The target is a bacterial cupin type-1 domain-containing protein.

Target sequence: MSVPTRHESEVEALDLPGRRLQWLVNNGGIAAAHCSVCRILVAPGDKVSPAHSHPNGEEVIYIMSGSGRVLVAGEVAPVSAGSVVLFPKGAIHMLHNTSAVEMEVVCFFAPPTGLDNYVTHEGVDFPD

Starting antibody Fv, numbered sequentially along each chain (H: marks heavy, L: marks light, and target residues have no prefix): VH: EVQLLESGGGLVQPGGSLRLSCAASGFLFGYYLMNWVRQAPGKGLEWVSSIFGNGISIYYADSVKGRFTISRDNSKNTLYLQMNSLRAEDTAVYYCAGAKAYYSFDVWGQGTTVTVSS VL: DIQMTQSPSSLSASVGDRVTITCRSSQRIGYDLNWYQQKPGKAPKLLIFVASRLQSGVPSRFRGSGSETDFTLTISGLQPEDSATYYCQQNLNYPFTFGGGTKVEIK

The predicted pose of the binder on its target:
């Protein structure tokens, strides 16, 4: 059997509000039974918009580079390269790049995610 | 502190209507999935309905679908349950409950009693 | 609908005892299982979520375990204030169904 592998340079990017996104595992990436993985790029000053929740599972994000803040269930915390953040199942969240450089993030979902796992919460934003 | 306070319960005849309210304080109401859970006298807990923080994503138990309407007003920190076409089996204590994550109901009100009888 | 079966329906035990309550789901639910405590005349209180995670402020004598279809709530060193009815609830899919409850009485 061959090793399932794919370089991010081979993956088409999607332009979404506040980020560019590449599906690495599932959703057109490598097929897997129990998770989805995407990579996102967030431009300086951008927010992953709108605020949303994942009703069917958890999301874990790992900040590869850049810095900013997260909003999770009404609480705000700073993040930087090397930070990991848990977005609990059903919790409203938002990521904000507050720096002058692009933020690169790897996002893990369990179980696998899709459009039916995305509930938007218009009007929710960072309190500032 | 964190509080949920239900009101609007009472005695009503079969086929009648009631509107329950749940006033929230001490937490960020708009971040919570809000729920109604009922408990008939001497019985266990039964989930009735849920409404997401966006006020749009709504779910009902089959036993109340078409008769009950859940709603919320985030500017007033208030959850509502409009109950129409009430039946004897709707007799229960009605609790409002909130979940900010994992659909774990970590905030509960004291309950309001609805009695449906002739 | 996912059916939740609790056992026993009631039990009586002495202060200091270890008690075990079981909850079985009619289908696999992963770890999407909560436990609640309800004292007479009071609202339920969340004890355990995600099958085994202790809610803030809940004493460490409470422990949740299990996955998929078989779940257990254990109280190690039962205290007088633990006299209550305990409910499990699955939260994988709507309707969020509860078990029938287990009444724990102190002898």
């Amino acid at each position: 059997m061959s090793v399932p592998t794919r370089h991010e340079s081979e993956v088409e990017a999607l332009d979404l509000p506040g980020r560019r996104l590449q599906w690495l595992v599932n959703n057109g990436g490598i097929a897997a039974a129990h998770c989805s993985v995407c990579r996102i790029l967030v431009a300086p000053g951008d927010k992953v918009s709108p605020a949303h929740s994942h009703p069917n599972g958890e999301e874990v994000i790992y900040i590869m580079s850049g810095s900013g803040r997260v909003l999770v269930a009404g609480e705000v915390a700073p993040v930087s390269a090397g930070s990991v953040v848990l977005f609990p199942k059903g919790a409203i969240h938002m990521l904000h790049n507050t720096s002058a450089v692009e933020m690169e993030v790897v996002c893990f979902f369990a179980p696998p995610t899709g459009l039916d796992n995305y509930v938007t919460h218009e009007g929710v934003d960072f309190p500032d | 502190e964190v509080q949920l306070l239900e009101s609007g319960g009472g005695l009503v005849q079969p086929g009648g209507s009631l509107r329950l309210s749940c006033a929230a304080s001490g937490f960020l109401f708009g971040y919570y999935l809000m729920n109604w859970v009922r408990q008939a006298p001497g019985k266990g807990l039964e989930w009735v309905s849920s409404i997401f923080g966006n006020g749009i994503s709504i779910y009902y138990a089959d036993s109340v679908k078409g008769r009950f309407t859940i709603s919320r007003d985030n500017s007033k920190n208030t959850l509502y349950l409009q109950m129409n076409s009430l039946r004897a089996e709707d007799t229960a204590v009605y609790y409002c409950a909130g979940a900010k994550a994992y659909y774990s109901f970590d905030v509960w009100g004291q309950g309001t009693t609805v009695t449906v009888s002739s | 609908d996912i059916q939740m079966t609790q056992s026993p329906s009631s039990l009586s035990a002495s202060v200091g005892d270890r008690v075990t309550i079981t909850c079985r789901s009619s289908q696999r639910i992963g770890y999407d299982l909560n436990w609640y405590q309800q004292k007479p005349g009071k609202a339920p209180k969340l004890l355990i979520f995600v099958a085994s995670r202790l809610q803030s402020g809940v004493p460490s004598r409470f422990r949740g375990s299990g996955s998929e279809t078989d779940f257990t709530l254990t109280i190690s060193g039962l205290q007088p204030e633990d006299s209550a009815t305990y409910y499990c609830q699955q939260n994988l899919n709507y309707p969020f169904t509860f078990g029938g409850g287990t009444k724990v009485e102190i002898k």

All structures and effects on binding reported here come from computation, not experiment.

The first design has methionine in place of both H:Leu28 and H:Tyr103. The leucine rests against Gly74, while the tyrosine contacts Pro55 and Lys89 and hydrogen-bonds to the Pro55 backbone. The predicted effect on binding is strongly negative, so the starting antibody remains the baseline. No reliable binding mode emerges. Loss of the tyrosine ring may contribute, but the replacements cannot be separated.

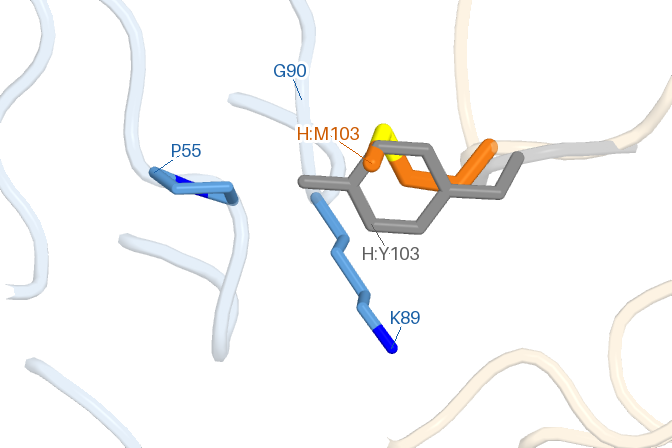
Methionine (new, orange) in place of H:Tyr103 (old, gray), with target residues Pro55, Lys89 and Gly90 in blue. The close-ups each come from a single predicted structure, whose polar contacts are dashed; a bond that most other predictions lack is treated as absent in the text.

The second design puts phenylalanine in place of H:Tyr31, which lies against Leu71, Ala73, Gly74, Ile92 and Val124. Versus the baseline, it is predicted to bind better, and the replacement is carried forward. Phenylalanine touches the same residues. This patch is largely nonpolar, so it probably prefers a ring without a hydroxyl that is costly to remove from water.

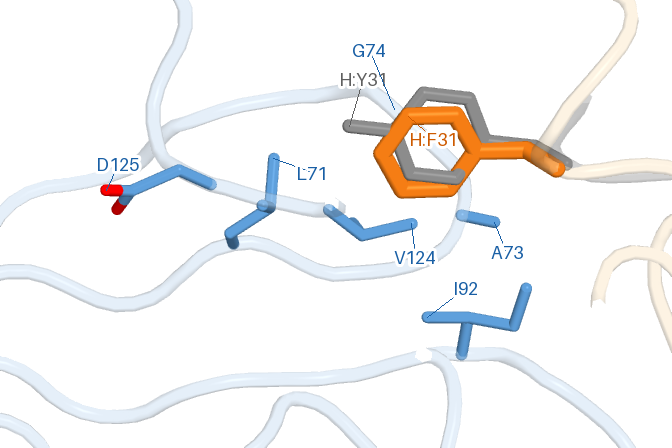
Phenylalanine in place of H:Tyr31, with Leu71, Ala73, Gly74, Ile92 and Val124.

The third design combines isoleucine in place of H:Gly30, which grazes Ile92, with phenylalanine in place of L:Asp32, which forms a salt bridge with Lys89. For this variant, the computed strength of binding shrinks sharply. The antibody cannot be placed with confidence, possibly because Lys89 loses its charge partner.

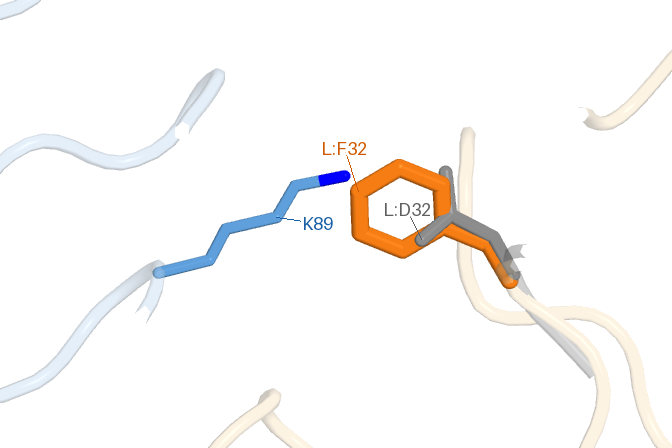
Phenylalanine in place of L:Asp32, overlaid on the baseline pose, with Lys89.

The fourth design has tyrosine in place of both H:Leu28, which contacts Gly74, and H:Phe52, which contacts Pro55 and Val119. The pair is predicted to be a setback and is dropped. H:Tyr28 still meets Gly74, whereas H:Tyr52 keeps Val119 but loses Pro55. The added hydroxyl may shift the ring at H:52, although either replacement could be responsible.

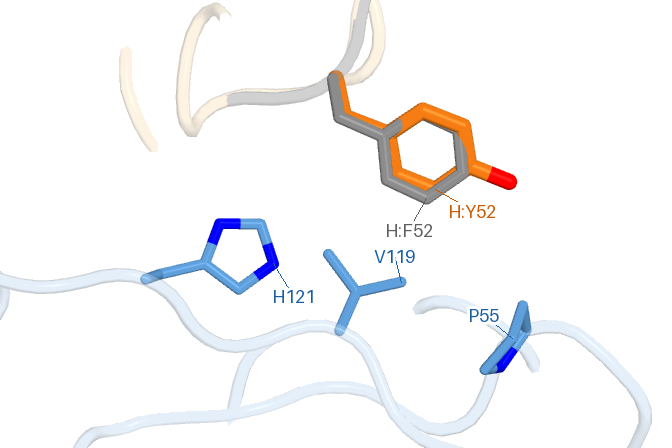
Tyrosine in place of H:Phe52, with Pro55, Val119 and His121.

The fifth design introduces arginine in place of H:Gly53 and serine in place of L:Asn91. The original residues make only slight contact with His121 and Lys89, respectively. For this binder, the combination is expected to hinder binding severely, and the baseline stands. Modelling yields no dependable complex. Arginine may be too large for a loop position held by glycine, but its effect is not isolated.

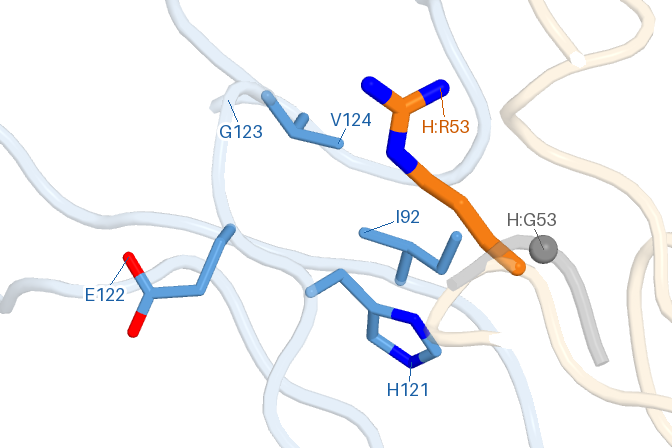
Arginine in place of H:Gly53, with Ile92 and His121 through Val124.

The sixth design carries only phenylalanine in place of L:Asp32, the salt-bridge partner of Lys89. Once this replacement is in the sequence, predicted affinity is far lower, and the design is not kept. The binding geometry is unresolved. This replacement alone could account for the third design's result, probably because nothing else in this baseline takes over the pairing with the lysine's positive charge.

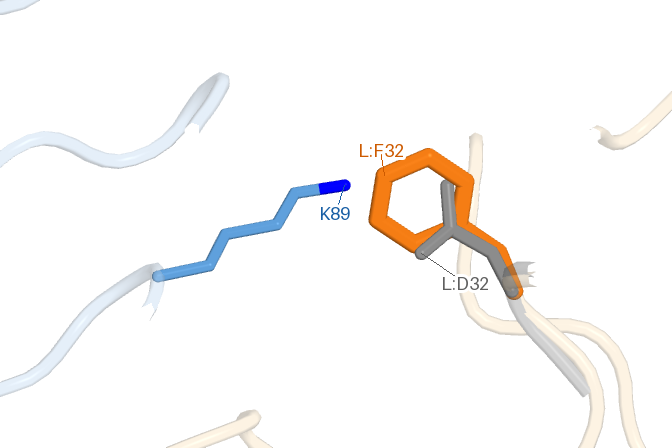
Phenylalanine in place of L:Asp32, superimposed on the baseline pose, with Lys89.

The seventh design has methionine in place of H:Phe31 and leucine in place of H:Asn54. The phenylalanine covers the nonpolar patch around Leu71 and Ile92. The asparagine hydrogen-bonds to the Thr120 backbone and lies against His121, to which its own backbone also bonds. The computed effect on binding is strongly negative, and neither replacement is retained. No trustworthy structure results, but leucine cannot form side-chain hydrogen bonds and methionine lacks a flat ring, so both could contribute.

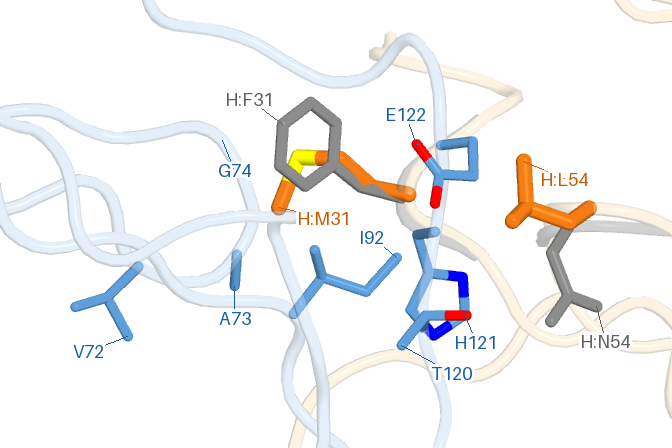
Methionine in place of H:Phe31 and leucine in place of H:Asn54, overlaid on the baseline pose, with Ala73, Gly74, Ile92, Thr120 and His121.

The eighth design puts asparagine in place of H:Tyr103, which contacts Pro55 and Lys89 and bonds to the Pro55 backbone. Versus the baseline, it is predicted to bind worse and is set aside. Asparagine scarcely reaches either residue. A salt bridge appears between L:Arg53 and Glu58, but it apparently does not make up for the surface that the ring covers.

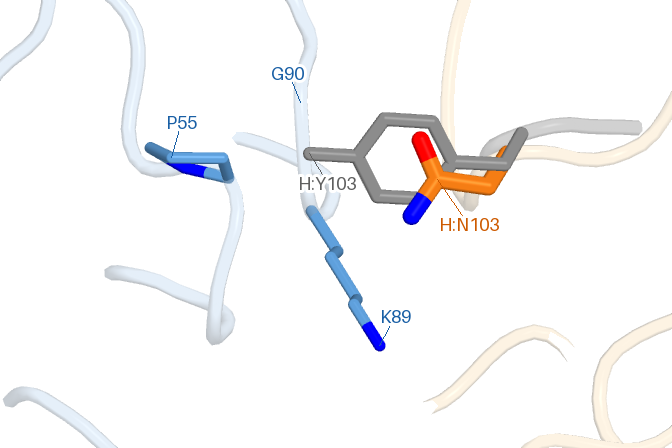
Asparagine in place of H:Tyr103, with Pro55, Lys89 and Gly90.

The ninth design pairs leucine in place of H:Gly53, which brushes His121, with glycine in place of H:Ala101, which sits against Pro88. The modelled strength of binding shrinks greatly, leaving the baseline as it is. The new contacts are too uncertain to describe. Crowding at H:53, loss of the alanine methyl and a more flexible loop at H:101 are all plausible causes.

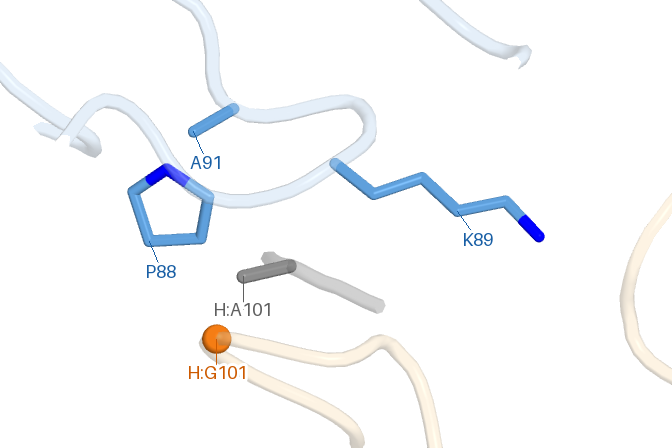
Glycine in place of H:Ala101, with Pro88, Lys89 and Ala91.

The tenth design has only isoleucine in place of H:Gly30, which lightly touches Ile92. By prediction, the replacement is about a wash, and it is not adopted. Isoleucine reaches Val124, but the added contact brings no clear benefit. This tolerance further suggests that the third design's loss arises at L:32.

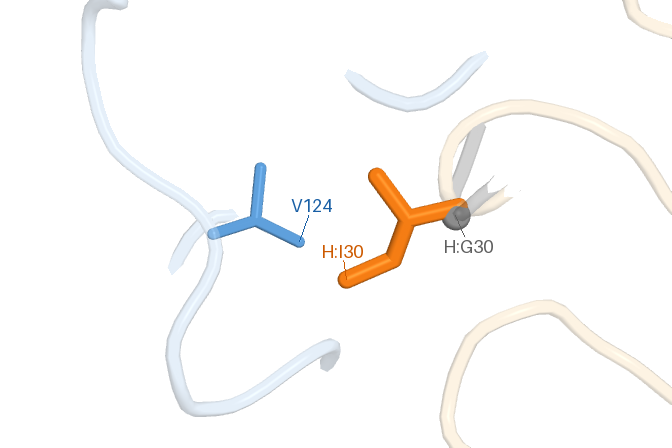
Isoleucine in place of H:Gly30, with Val124.

The eleventh design has lysine in place of H:Gly53, at the edge of His121, and phenylalanine in place of H:Lys100, which contacts Ala73. For this binder, the pair is predicted to hinder binding severely and is discarded. No convincing complex is obtained. Added bulk at either site may obstruct the fit, though there are no contacts to confirm this.

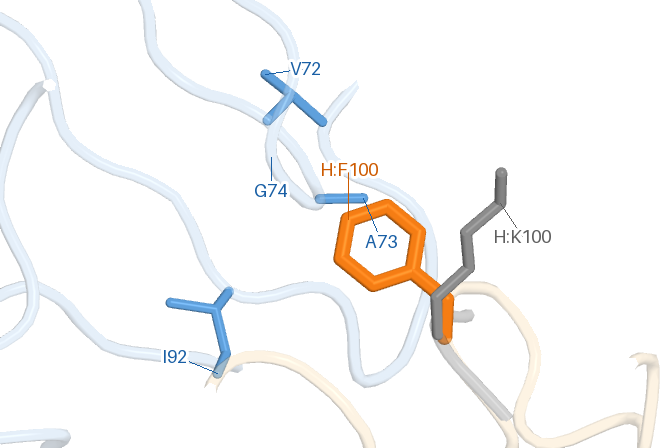
Phenylalanine in place of H:Lys100, overlaid on the baseline pose, with Val72, Ala73, Gly74 and Ile92.

The twelfth design introduces glutamate in place of H:Phe52, which rests on Pro55 and Val119, and aspartate in place of L:Leu92, which grazes Lys89. Once both are in the sequence, affinity is expected to be far higher, and this design becomes the baseline. H:Glu52 only brushes His121, and L:Asp92 remains in marginal contact with Lys89. H:Tyr103 gains contact with Gly90 but loses its hydrogen bond to Pro55. These contacts do not explain so large a gain. Extra negative charge near Lys89 may help, but neither replacement can be credited alone.

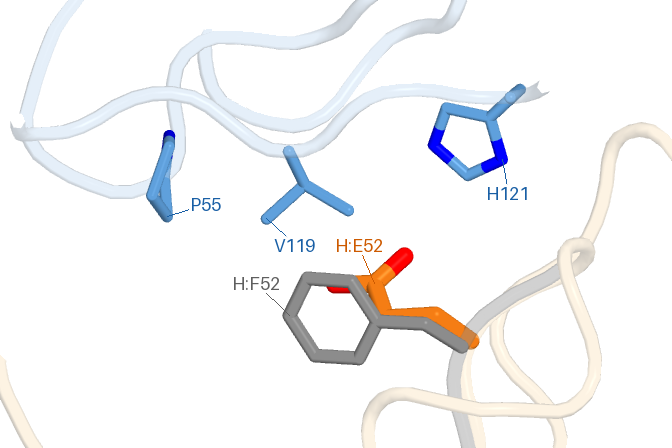
Glutamate in place of H:Phe52, with Pro55, Val119 and His121.

The thirteenth design puts leucine in place of H:Tyr103, which now lies across Pro55, Lys89 and Gly90. The predicted effect on binding is negative, so tyrosine stays. Leucine keeps Lys89 and Gly90 but loses Pro55, and neighboring H:Tyr102 loses its hydrogen bond to Glu58 and its packing against Glu58 and Lys89. In exchange, H:Glu52 meets Val119, and L:Asn91 and L:Asp92 form backbone hydrogen bonds to Lys89. The ring at H:103 may therefore both cover Pro55 and help position its neighbor.

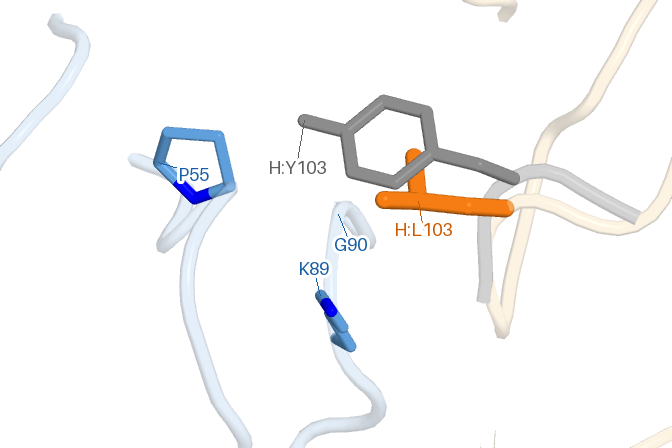
Leucine in place of H:Tyr103, with Pro55, Lys89 and Gly90.

The fourteenth design has phenylalanine in place of L:Asp32, which is salt-bridged to Lys89, and proline in place of L:Asn91, which skims the same lysine. Versus the baseline, it is predicted to bind better, and both replacements are carried forward. L:Phe32 lies against Lys89, while L:Pro91 hardly contacts it. L:Asp92 now holds the lysine through a backbone hydrogen bond and a salt bridge. That aspartate, absent from the third and sixth designs, probably frees L:32 to take an aromatic ring. Proline may help by stiffening the loop, but its share is unknown.

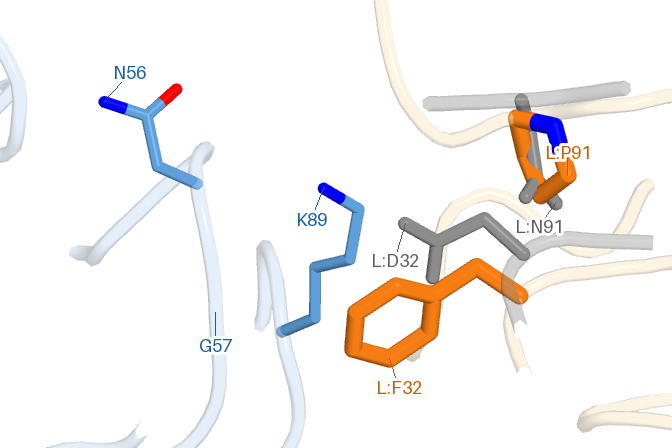
Phenylalanine in place of L:Asp32 and proline in place of L:Asn91, with Asn56, Gly57 and Lys89.

The fifteenth design combines methionine in place of H:Phe31, which contacts Leu71, Ala73, Gly74, Ile92 and Val124, with valine in place of H:Gly53, which just reaches His121. For this variant, the computed strength of binding shrinks, and the baseline holds. Methionine loses Ala73 but keeps the rest of the patch. Valine meets Ile92 and His121, and H:Glu52 also settles against His121. Loss of the ring or strain at the former glycine may outweigh these additions.

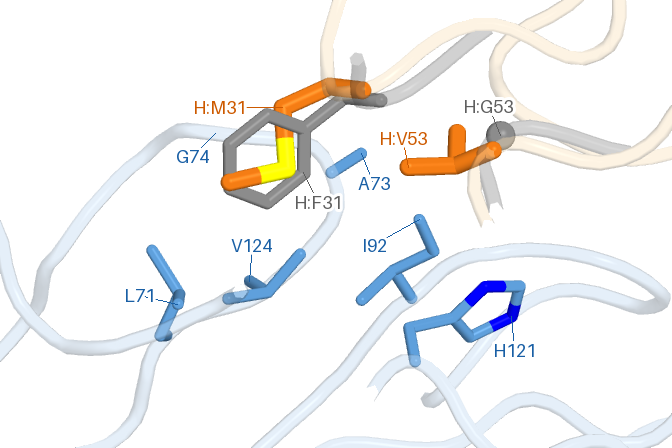
Methionine in place of H:Phe31 and valine in place of H:Gly53, with Leu71, Ala73, Gly74, Ile92, His121 and Val124.

The fourteenth design is the best overall, carrying H:Phe31, H:Glu52, L:Phe32, L:Pro91 and L:Asp92. It is predicted to bind far better than the starting antibody, and its interface is modelled with confidence.

Final sequence: VH: EVQLLESGGGLVQPGGSLRLSCAASGFLFGFYLMNWVRQAPGKGLEWVSSIEGNGISIYYADSVKGRFTISRDNSKNTLYLQMNSLRAEDTAVYYCAGAKAYYSFDVWGQGTTVTVSS VL: DIQMTQSPSSLSASVGDRVTITCRSSQRIGYFLNWYQQKPGKAPKLLIFVASRLQSGVPSRFRGSGSETDFTLTISGLQPEDSATYYCQQPDNYPFTFGGGTKVEIK

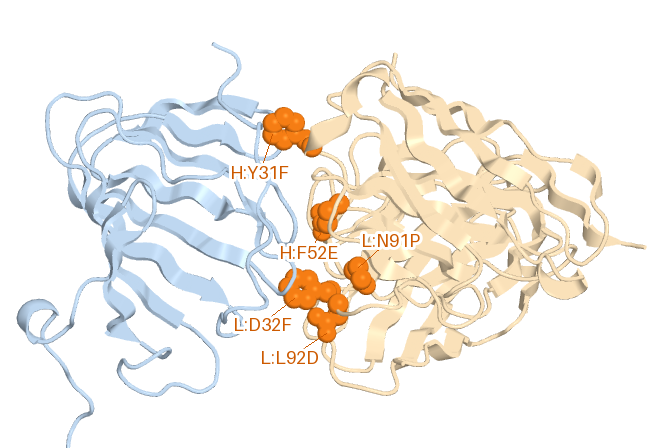
The final complex, with the target in pale blue, the antibody in pale orange and side chains that differ from the start as orange spheres.

Against this target, the predictions favor a binder that surrounds Lys89 with aromatic rings and gives it an acidic partner. That partner can sit at L:32 or L:92, and phenylalanine at L:32 is favorable only in the design that also has L:Pro91 and L:Asp92. H:Tyr102 hydrogen-bonds to Glu58 and the Lys89 backbone, while H:103 prefers tyrosine to asparagine or leucine. On the nonpolar patch around Leu71 and Ile92, H:31 does best with phenylalanine. H:52 need not be aromatic, since glutamate there is strongly favored together with L:Asp92.

The best design also keeps polar H:Asn54 against Thr120 and His121, small H:Ala101 against Pro88, H:Lys100 against Ala73 and H:Leu28 against Gly74, although none is varied alone. The predictions argue against leaving Lys89 without a countercharge or removing the ring at H:103. More tentatively, they disfavor methionine at H:31 and larger residues in place of H:Gly53, which fare worse each time but always accompany another replacement.